# Reading a minibinder's interface with a DUF3231 family protein

The target, a DUF3231 family protein from Bacillales: MNLFEVFKDAIKPFLDGEKPPLNVGEVMNLWFYTTATEQTMRGEQVSYNIVQEPELKEMLRVVIHDVHGPIMEEVTEFMRAEGVPLPSMTPDKTIGDFRELPEGAHLSDEEVANLLSFNIVLGINYACRGMTEAVRPDVAAMFVKFQMRKMTYAVSLREFLMRKGWLKVPPVYKP

The starting binder, a 65-residue minibinder: SKYSEIISKMSKEELKKLYKELYLIFNGDSESNRKFFDDPMKNLTKKELEILVGSVFFFLEYHDQ

Predicted structure:
Amino acid sequence: MNLFEVFKDAIKPFLDGEKPPLNVGEVMNLWFYTTATEQTMRGEQVSYNIVQEPELKEMLRVVIHDVHGPIMEEVTEFMRAEGVPLPSMTPDKTIGDFRELPEGAHLSDEEVANLLSFNIVLGINYACRGMTEAVRPDVAAMFVKFQMRKMTYAVSLREFLMRKGWLKVPPVYKP
Amino acid sequence: SKYSEIISKMSKEELKKLYKELYLIFNGDSESNRKFFDDPMKNLTKKELEILVGSVFFFLEYHDQ
Repeated sequence: MNLFEVFKDAIKPFLDGEKPPLNVGEVMNLWFYTTATEQTMRGEQVSYNIVQEPELKEMLRVVIHDVHGPIMEEVTEFMRAEGVPLPSMTPDKTIGDFRELPEGAHLSDEEVANLLSFNIVLGINYACRGMTEAVRPDVAAMFVKFQMRKMTYAVSLREFLMRKGWLKVPPVYKP
Repeated sequence: SKYSEIISKMSKEELKKLYKELYLIFNGDSESNRKFFDDPMKNLTKKELEILVGSVFFFLEYHDQ
């Protein structure tokens, strides 16, 4: 049996299935995911302008344009089509070079990378909640898509944190 | 899960190929999605690939009702 073909057949009903009205849990999970994703993207845009490490700057470009941007585009379009009110949003941050700011006026590269990691992990966990609480197949599939994008990114970010010695590793517990 | 035993027996390369195909089905097969996928995945361990693939099959099992 070809697992790829089994998977393709199994997901088709989730993409082409019936579309009953959204329930209040689905609406809340969509609304919250949109709100959280927009807010984290603002911080990423600011961080893009201040980080010194070129690899981290590239990782911020990737998360903004290849992870959070596409998620925002898809979830907001879905919410509009369903008549779900969008959360209020703030403007995108202007791209610039502000790396000469005093130390206390911005986060360090290590702090940026770790906050990025915490926020990505939160997004993975909340996408799992959105998927498991969904009754509508297209909503469930959408949250799987968001989880896959964020998990794929999270693996590369964790590897980066390890190489820089920035990963927060708890000490061994010895009771 | 009925898939966890199968996944545990797959090679790292088989898991990578499977996860790439799953990713492109969900996210669309485009040049940008392929580039986004390829760079992070070259450094993954077999265990990490098992977790990524397993999460997608959890979705299928959970909603296969």

The site is mostly helical. Binder helices 1, 2 and 4 meet a hydrophobic stretch near the target's N-terminus, including L3, F4, F7 and F14. Helix 4 also reaches target M131 and T132, while helices 2 and 3 lie along the target helix carrying M148, R149 and T152.

All structures and binding changes here are computed predictions, not experimental observations. Each mutant is compared with the parent sequence, meaning the best design so far.

## Around the site

Problem: Binder F36, in helix 3, rests against target V62, D66, V67, T152 and Y153. Imagine a mutant differing only by F36S. How would its affinity compare?

Solution: Predicted affinity is comparable, and the parent sequence stays. No reliable pose is available to explain why losing the ring costs so little.

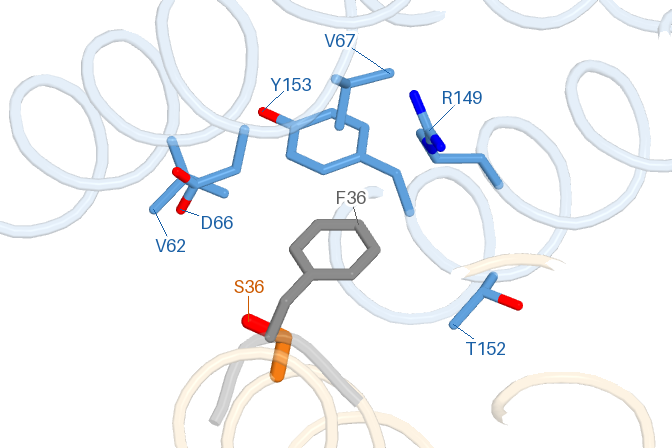
F36S beside target V62, D66, V67, T152 and Y153, with the old side chain gray, the new one orange and target residues blue. Each close-up shows one of several predicted models, with close polar atoms joined by dashes; the description keeps to bonds found in a majority of the models.

Problem: Binder I6, in helix 1, touches target L3. Binder Y62, in helix 4, contacts target T132 and hydrogen-bonds to its backbone. Does I6M with Y62L keep, gain or lose binding?

Solution: It is expected to keep it, and neither substitution is carried forward. Both positions retain their partners, though leucine cannot form the hydrogen bond. Binder L60 gains target F14, while binder F58 loses target M131.

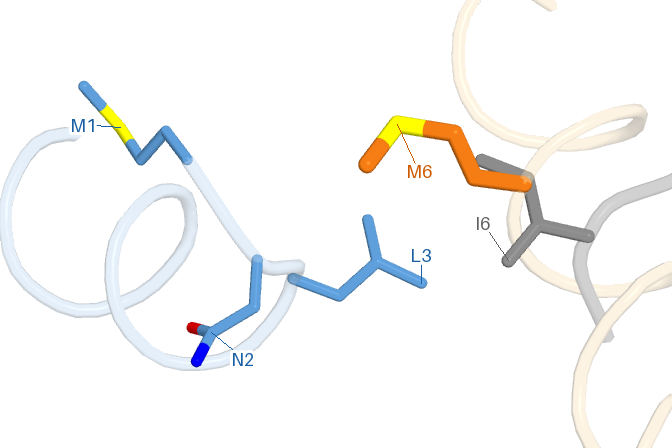
I6M beside target M1, N2 and L3.

Problem: Binder H63, in helix 4, touches target F14 and A140 and hydrogen-bonds to the backbone of target M131. Is H63W an improvement?

Solution: No; predicted binding is neither better nor worse, and histidine stays. The tryptophan's placement is uncertain, but a larger aromatic ring seems tolerated.

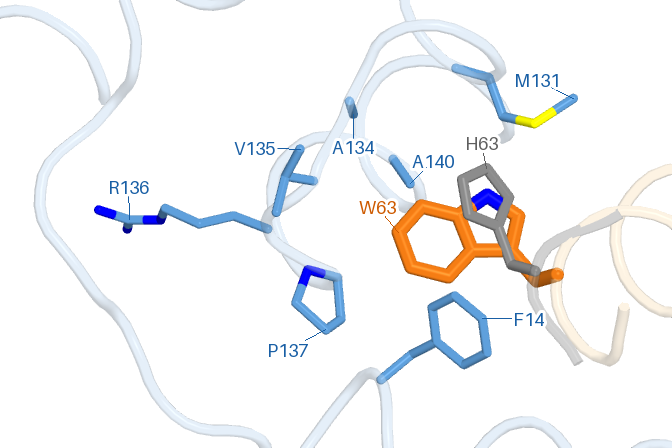
H63W beside target F14, M131, A134 and A140.

Problem: Binder I6 touches target L3, and binder Y19, in helix 2, touches target M148. Summarise the consequence of I6F with Y19M.

Solution: Predicted binding is reduced, and the pair is dropped. There is no dependable structure, and the loss cannot be assigned to either substitution.

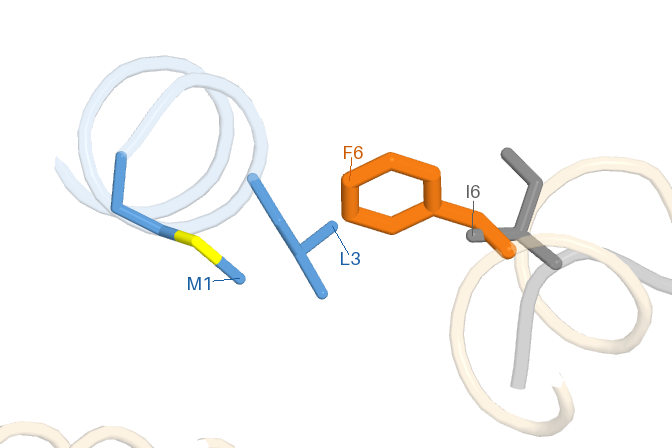
I6F beside target M1 and L3.

Problem: Binder Y62 meets target T132 through packing and a backbone hydrogen bond. Is Y62F likely to strengthen binding?

Solution: No, the prediction is neutral, and tyrosine stays. The new contacts are unresolved, but the hydroxyl appears dispensable in this parent sequence.

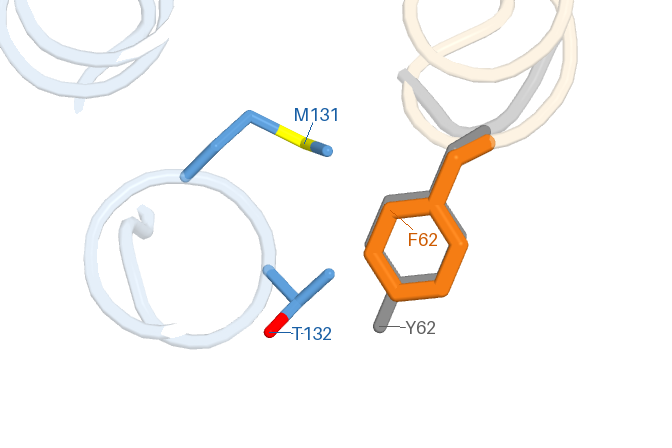
Y62F beside target M131 and T132.

Problem: Binder L18, in helix 2, lies against target F4. How would L18K change engagement?

Solution: It weakens predicted engagement and is dropped. The pose is uncertain, but a charged lysine plausibly suits this hydrophobic contact less well than leucine.

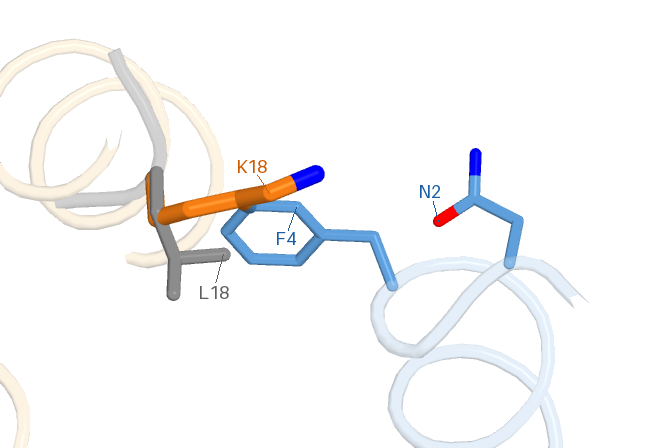
L18K beside target N2 and F4.

Problem: In helix 4, binder F58 touches target M131, and binder L60 touches target F7 and A10. How would affinity compare after F58L with L60I?

Solution: Computed affinity is roughly unchanged, so the parent sequence stays. Neither side chain is placed reliably, though both remain hydrophobic, which may explain the tolerance.

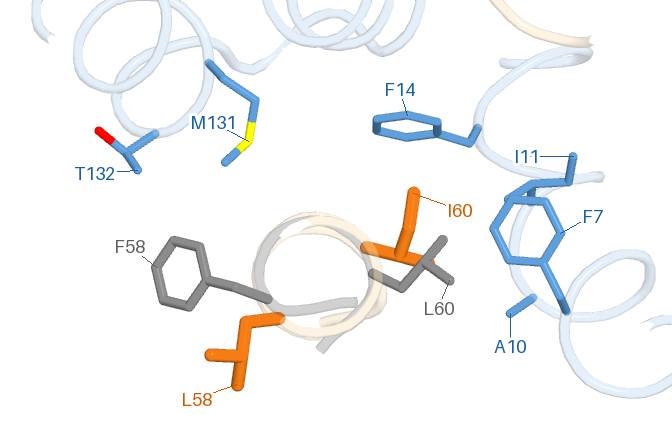
F58L and L60I among target F7, A10, F14 and M131.

Problem: Binder M10, in a loop, only grazes target L3. Should M10P keep, gain or lose binding?

Solution: It is predicted to keep it, and is not adopted. Proline makes no lasting target contact. Binder Y3 gains target F7 and A10, and binder L18 also reaches that F7, while binder F26 and V56 lose it and binder P40 leaves target S156. These shifts may offset one another.

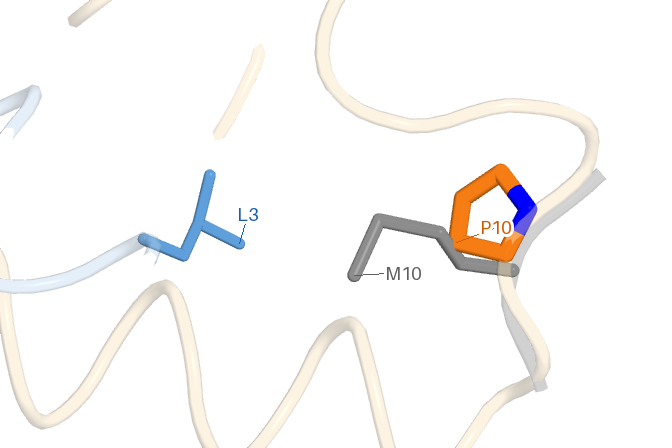
M10P beside target L3.

## The surfaces around target M148 and F14

Problem: Binder Y23, in helix 2, sits against target M148 and T152. Does Y23F improve binding?

Solution: Yes, an improvement is predicted, and Y23F joins the parent sequence. The ring keeps target M148 and meets R149 in place of T152, while binder P40 loses target S156. Without its hydroxyl, the ring may settle better against methionine and the aliphatic part of arginine.

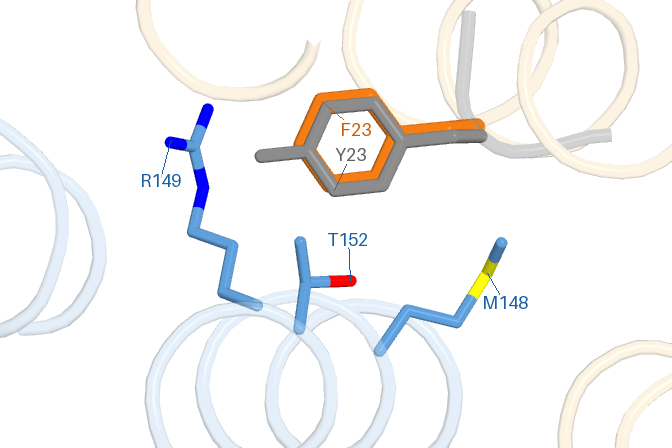
Y23F beside target M148, R149 and T152.

Problem: Binder H63 contacts target F14 and A140 and hydrogen-bonds to the target M131 backbone. Summarise the consequence of H63I.

Solution: Modelled binding is reduced, so histidine stays. No trustworthy pose emerges. Since tryptophan is tolerated in the earlier parent sequence, this position may prefer a flat ring or a hydrogen-bond donor, and isoleucine's side chain offers neither.

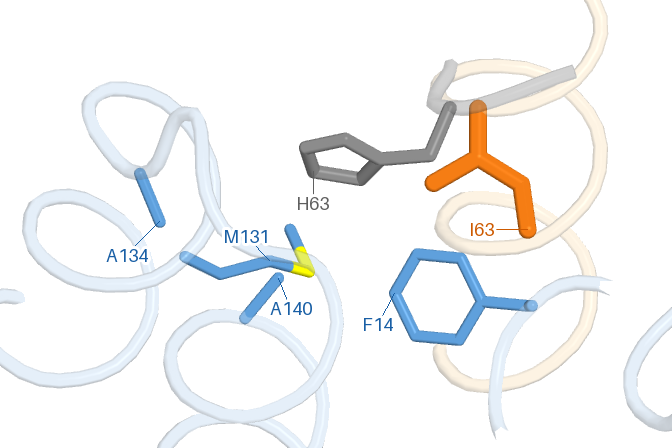
H63I beside target F14, M131, A134 and A140.

Problem: In this parent sequence, binder Y19 touches target M148 and hydrogen-bonds to its backbone and to target T152. Is Y19T likely to strengthen binding?

Solution: No, it is predicted to weaken it, and tyrosine stays. Threonine's placement is unknown, but it is probably too short to reach those partners. The earlier loss with I6F and Y19M also fits a need for tyrosine, without isolating it.

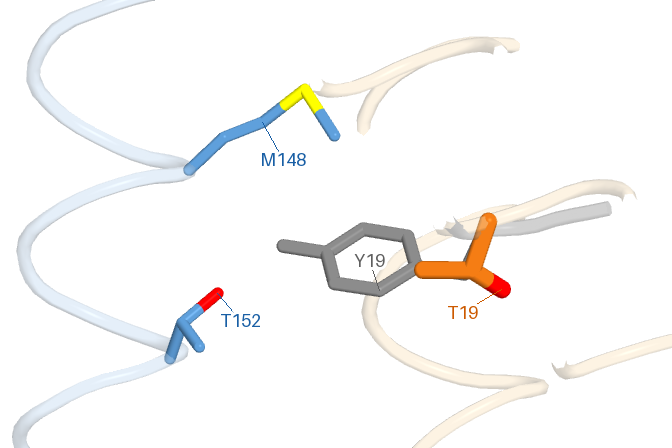
Y19T beside target M148 and T152.

Problem: In helix 4, binder V56 touches target F7 and M148, and binder L60 touches target F7 and A10. How would V56Y with L60Y change engagement?

Solution: Predicted engagement weakens, and both are dropped. Bulky tyrosines may crowd this face of the helix, but no reliable structure shows it, and either could be responsible.

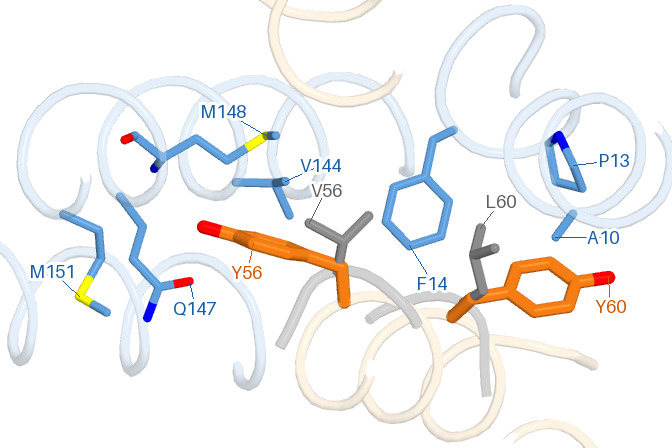
V56Y and L60Y among target A10, F14, V144, M148 and M151.

Problem: Binder Q65, at the C-terminus, touches target P13 and F14. Imagine a mutant differing only by Q65L. How would its affinity compare?

Solution: Expected affinity is comparable, and glutamine stays. Leucine retains only target F14, and binder F26 and F59 lose target I11. Extra hydrophobicity at this tip seems to bring no net benefit.

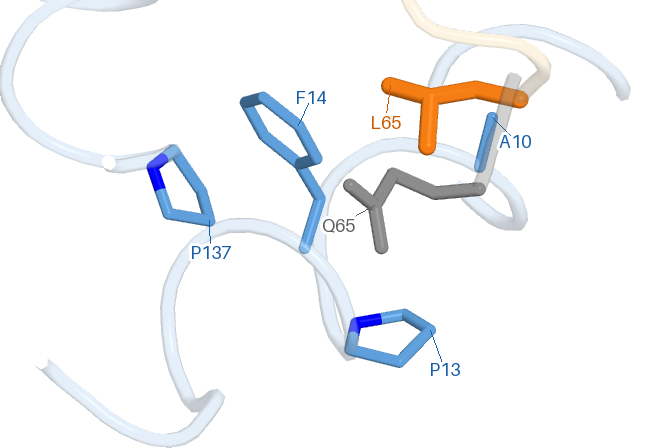
Q65L beside target A10, P13, F14 and P137.

Problem: Binder Y62 now rests on target T132 without a hydrogen bond. Does Y62L alone keep, gain or lose binding?

Solution: It is expected to lose binding and is dropped. Leucine still touches target T132, and binder P40 regains target S156, so the contacts do not explain the loss. Y62L is neutral alongside I6M in the starting binder, suggesting that its effect depends on the surrounding sequence.

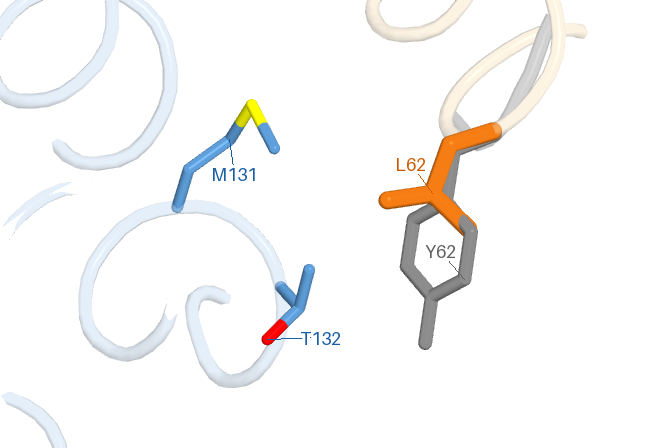
Y62L beside target M131 and T132.

## The target's N-terminal helix

Problem: Binder I25, in helix 2, contacts target F4, F7 and K8. Is I25L an improvement?

Solution: No; modelled binding is neither better nor worse, and isoleucine stays. Leucine meets the same residues, as seems reasonable for a side chain of equal size and similar chemistry.

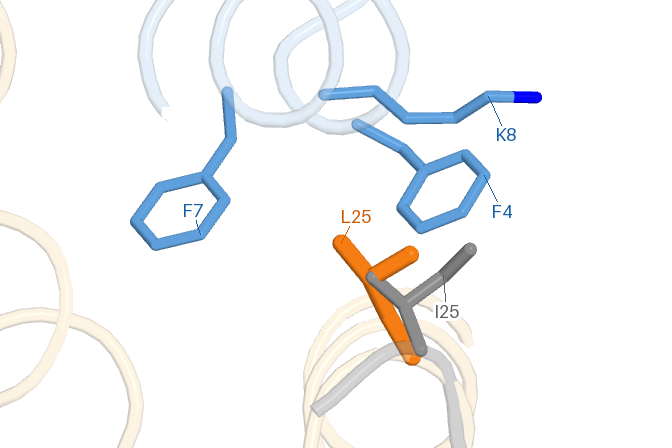
I25L beside target F4, F7 and K8.

Problem: Binder I25 touches target F4, F7 and K8, while binder D64, in helix 4, has no stable target contact. Summarise the consequence of I25F with D64V.

Solution: Predicted binding is greatly enhanced, and both join the parent sequence. Binder F25 keeps the old partners and adds target I11 and L15, while binder V64 meets target A10 and F14. Elsewhere, binder L22 gains target F4 and binder H63 packs against target M131; binder F26 loses its packing with target I11 and K145, and binder F59 loses target A141. Both substitutions plausibly cover more of the hydrophobic helix, but their contributions cannot be separated.

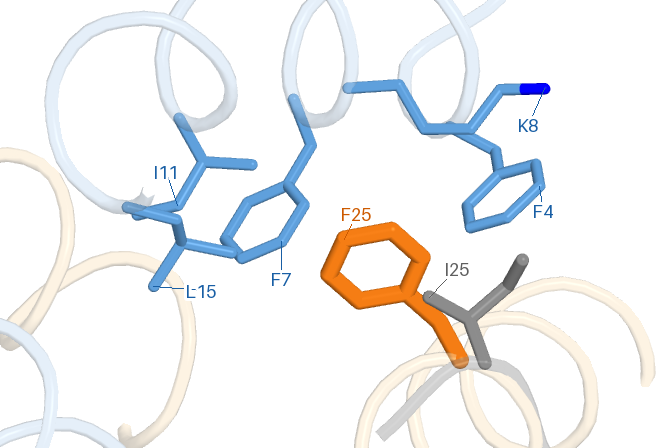
I25F beside target F4, F7, K8, I11 and L15.

Problem: Binder L18 now touches target L3 and F4. Is L18F likely to strengthen binding?

Solution: No, weaker binding is predicted, and leucine stays. The ring keeps both partners. Binder M10 replaces binder Y3 against target L3, and binder Y62 regains its hydrogen bond to the target T132 backbone. These contacts give no clear cause, but with lysine also disfavored, both shape and hydrophobicity may matter here.

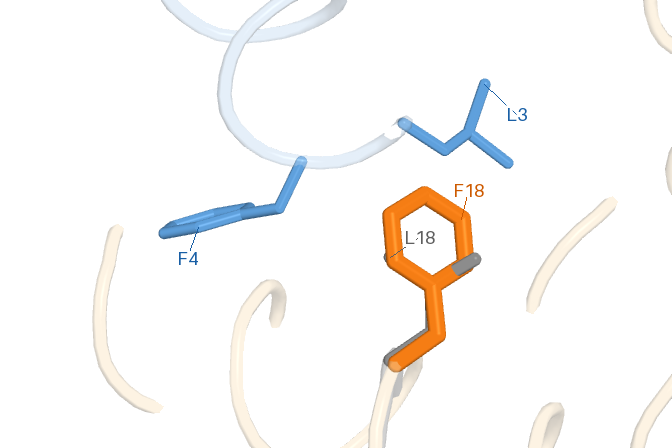
L18F beside target L3 and F4.

Problem: Binder F59, in helix 4, contacts target F7, I11, F14, M131, A140 and V144. How would F59E change engagement?

Solution: It weakens computed engagement and is dropped. Glutamate retains only target M131 and V144. Binder V64 gains target I11, while binder N27 loses target K145. The likely cost is lost aromatic packing, together with a charge placed in a nonpolar pocket.

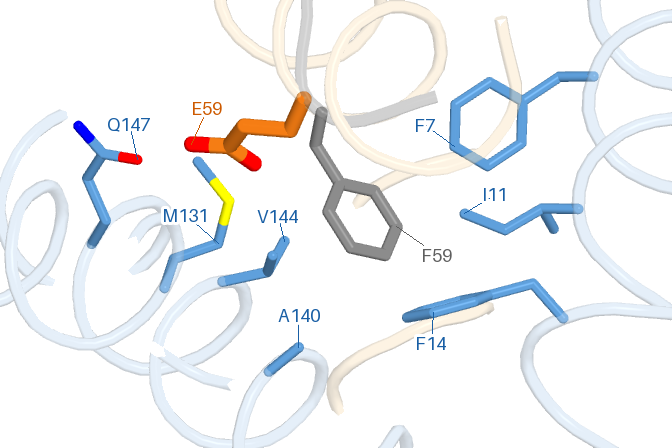
F59E among target F7, I11, F14, M131, A140 and V144.

## The patch around target V155

Problem: Binder L44, in the loop between helices 3 and 4, touches target V155. Imagine a mutant differing only by L44V. How would its affinity compare?

Solution: Predicted affinity is far higher, and L44V joins the parent sequence. Valine keeps target V155, which binder P40 and E48 now also touch, and binder F36 gains target Y153. The shorter side chain may let the neighboring helices settle closer to the target.

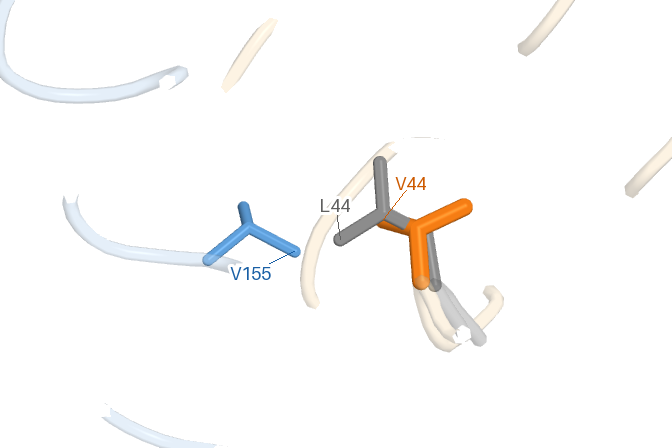
L44V beside target V155.

## The whole interface

The best design carries Y23F, I25F, L44V and D64V, and is predicted to bind far better than the starting binder, with a confidently modelled interface.

Its sequence: SKYSEIISKMSKEELKKLYKELFLFFNGDSESNRKFFDDPMKNVTKKELEILVGSVFFFLEYHVQ

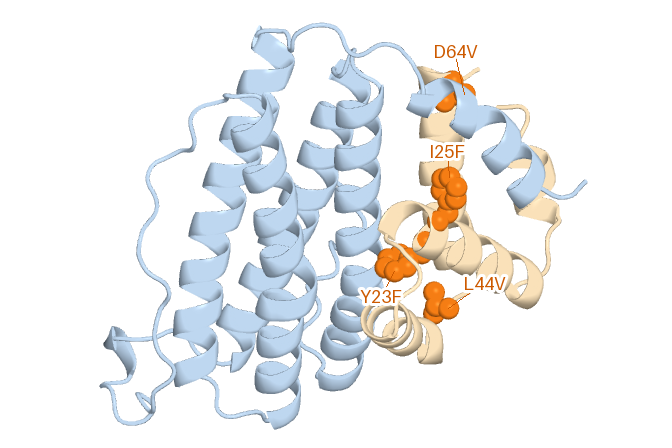
The final complex, with the target pale blue, the binder pale orange and side chains that differ from the start as orange spheres.

The predictions favor broad hydrophobic coverage of the target's N-terminal helix. On the binder, that means leucine at 18, phenylalanine at 59, and phenylalanine at 25 together with valine at 64. Along the target helix running through M148 and V155, they favor a hydrogen-bonding tyrosine at binder position 19, phenylalanine at 23 and a compact valine at 44. Near target M131 and T132, they favor keeping rings at binder positions 62 and 63.

They disfavor lysine or phenylalanine at binder position 18, glutamate at 59, threonine at 19, isoleucine at 63, and paired tyrosines at 56 and 60. Binder positions 10, 36 and 65 tolerate the substitutions tried without predicted gain. Overall, the modelled target rewards nonpolar side chains sized to each patch, with hydrogen-bond donors retained at binder positions 19 and 63.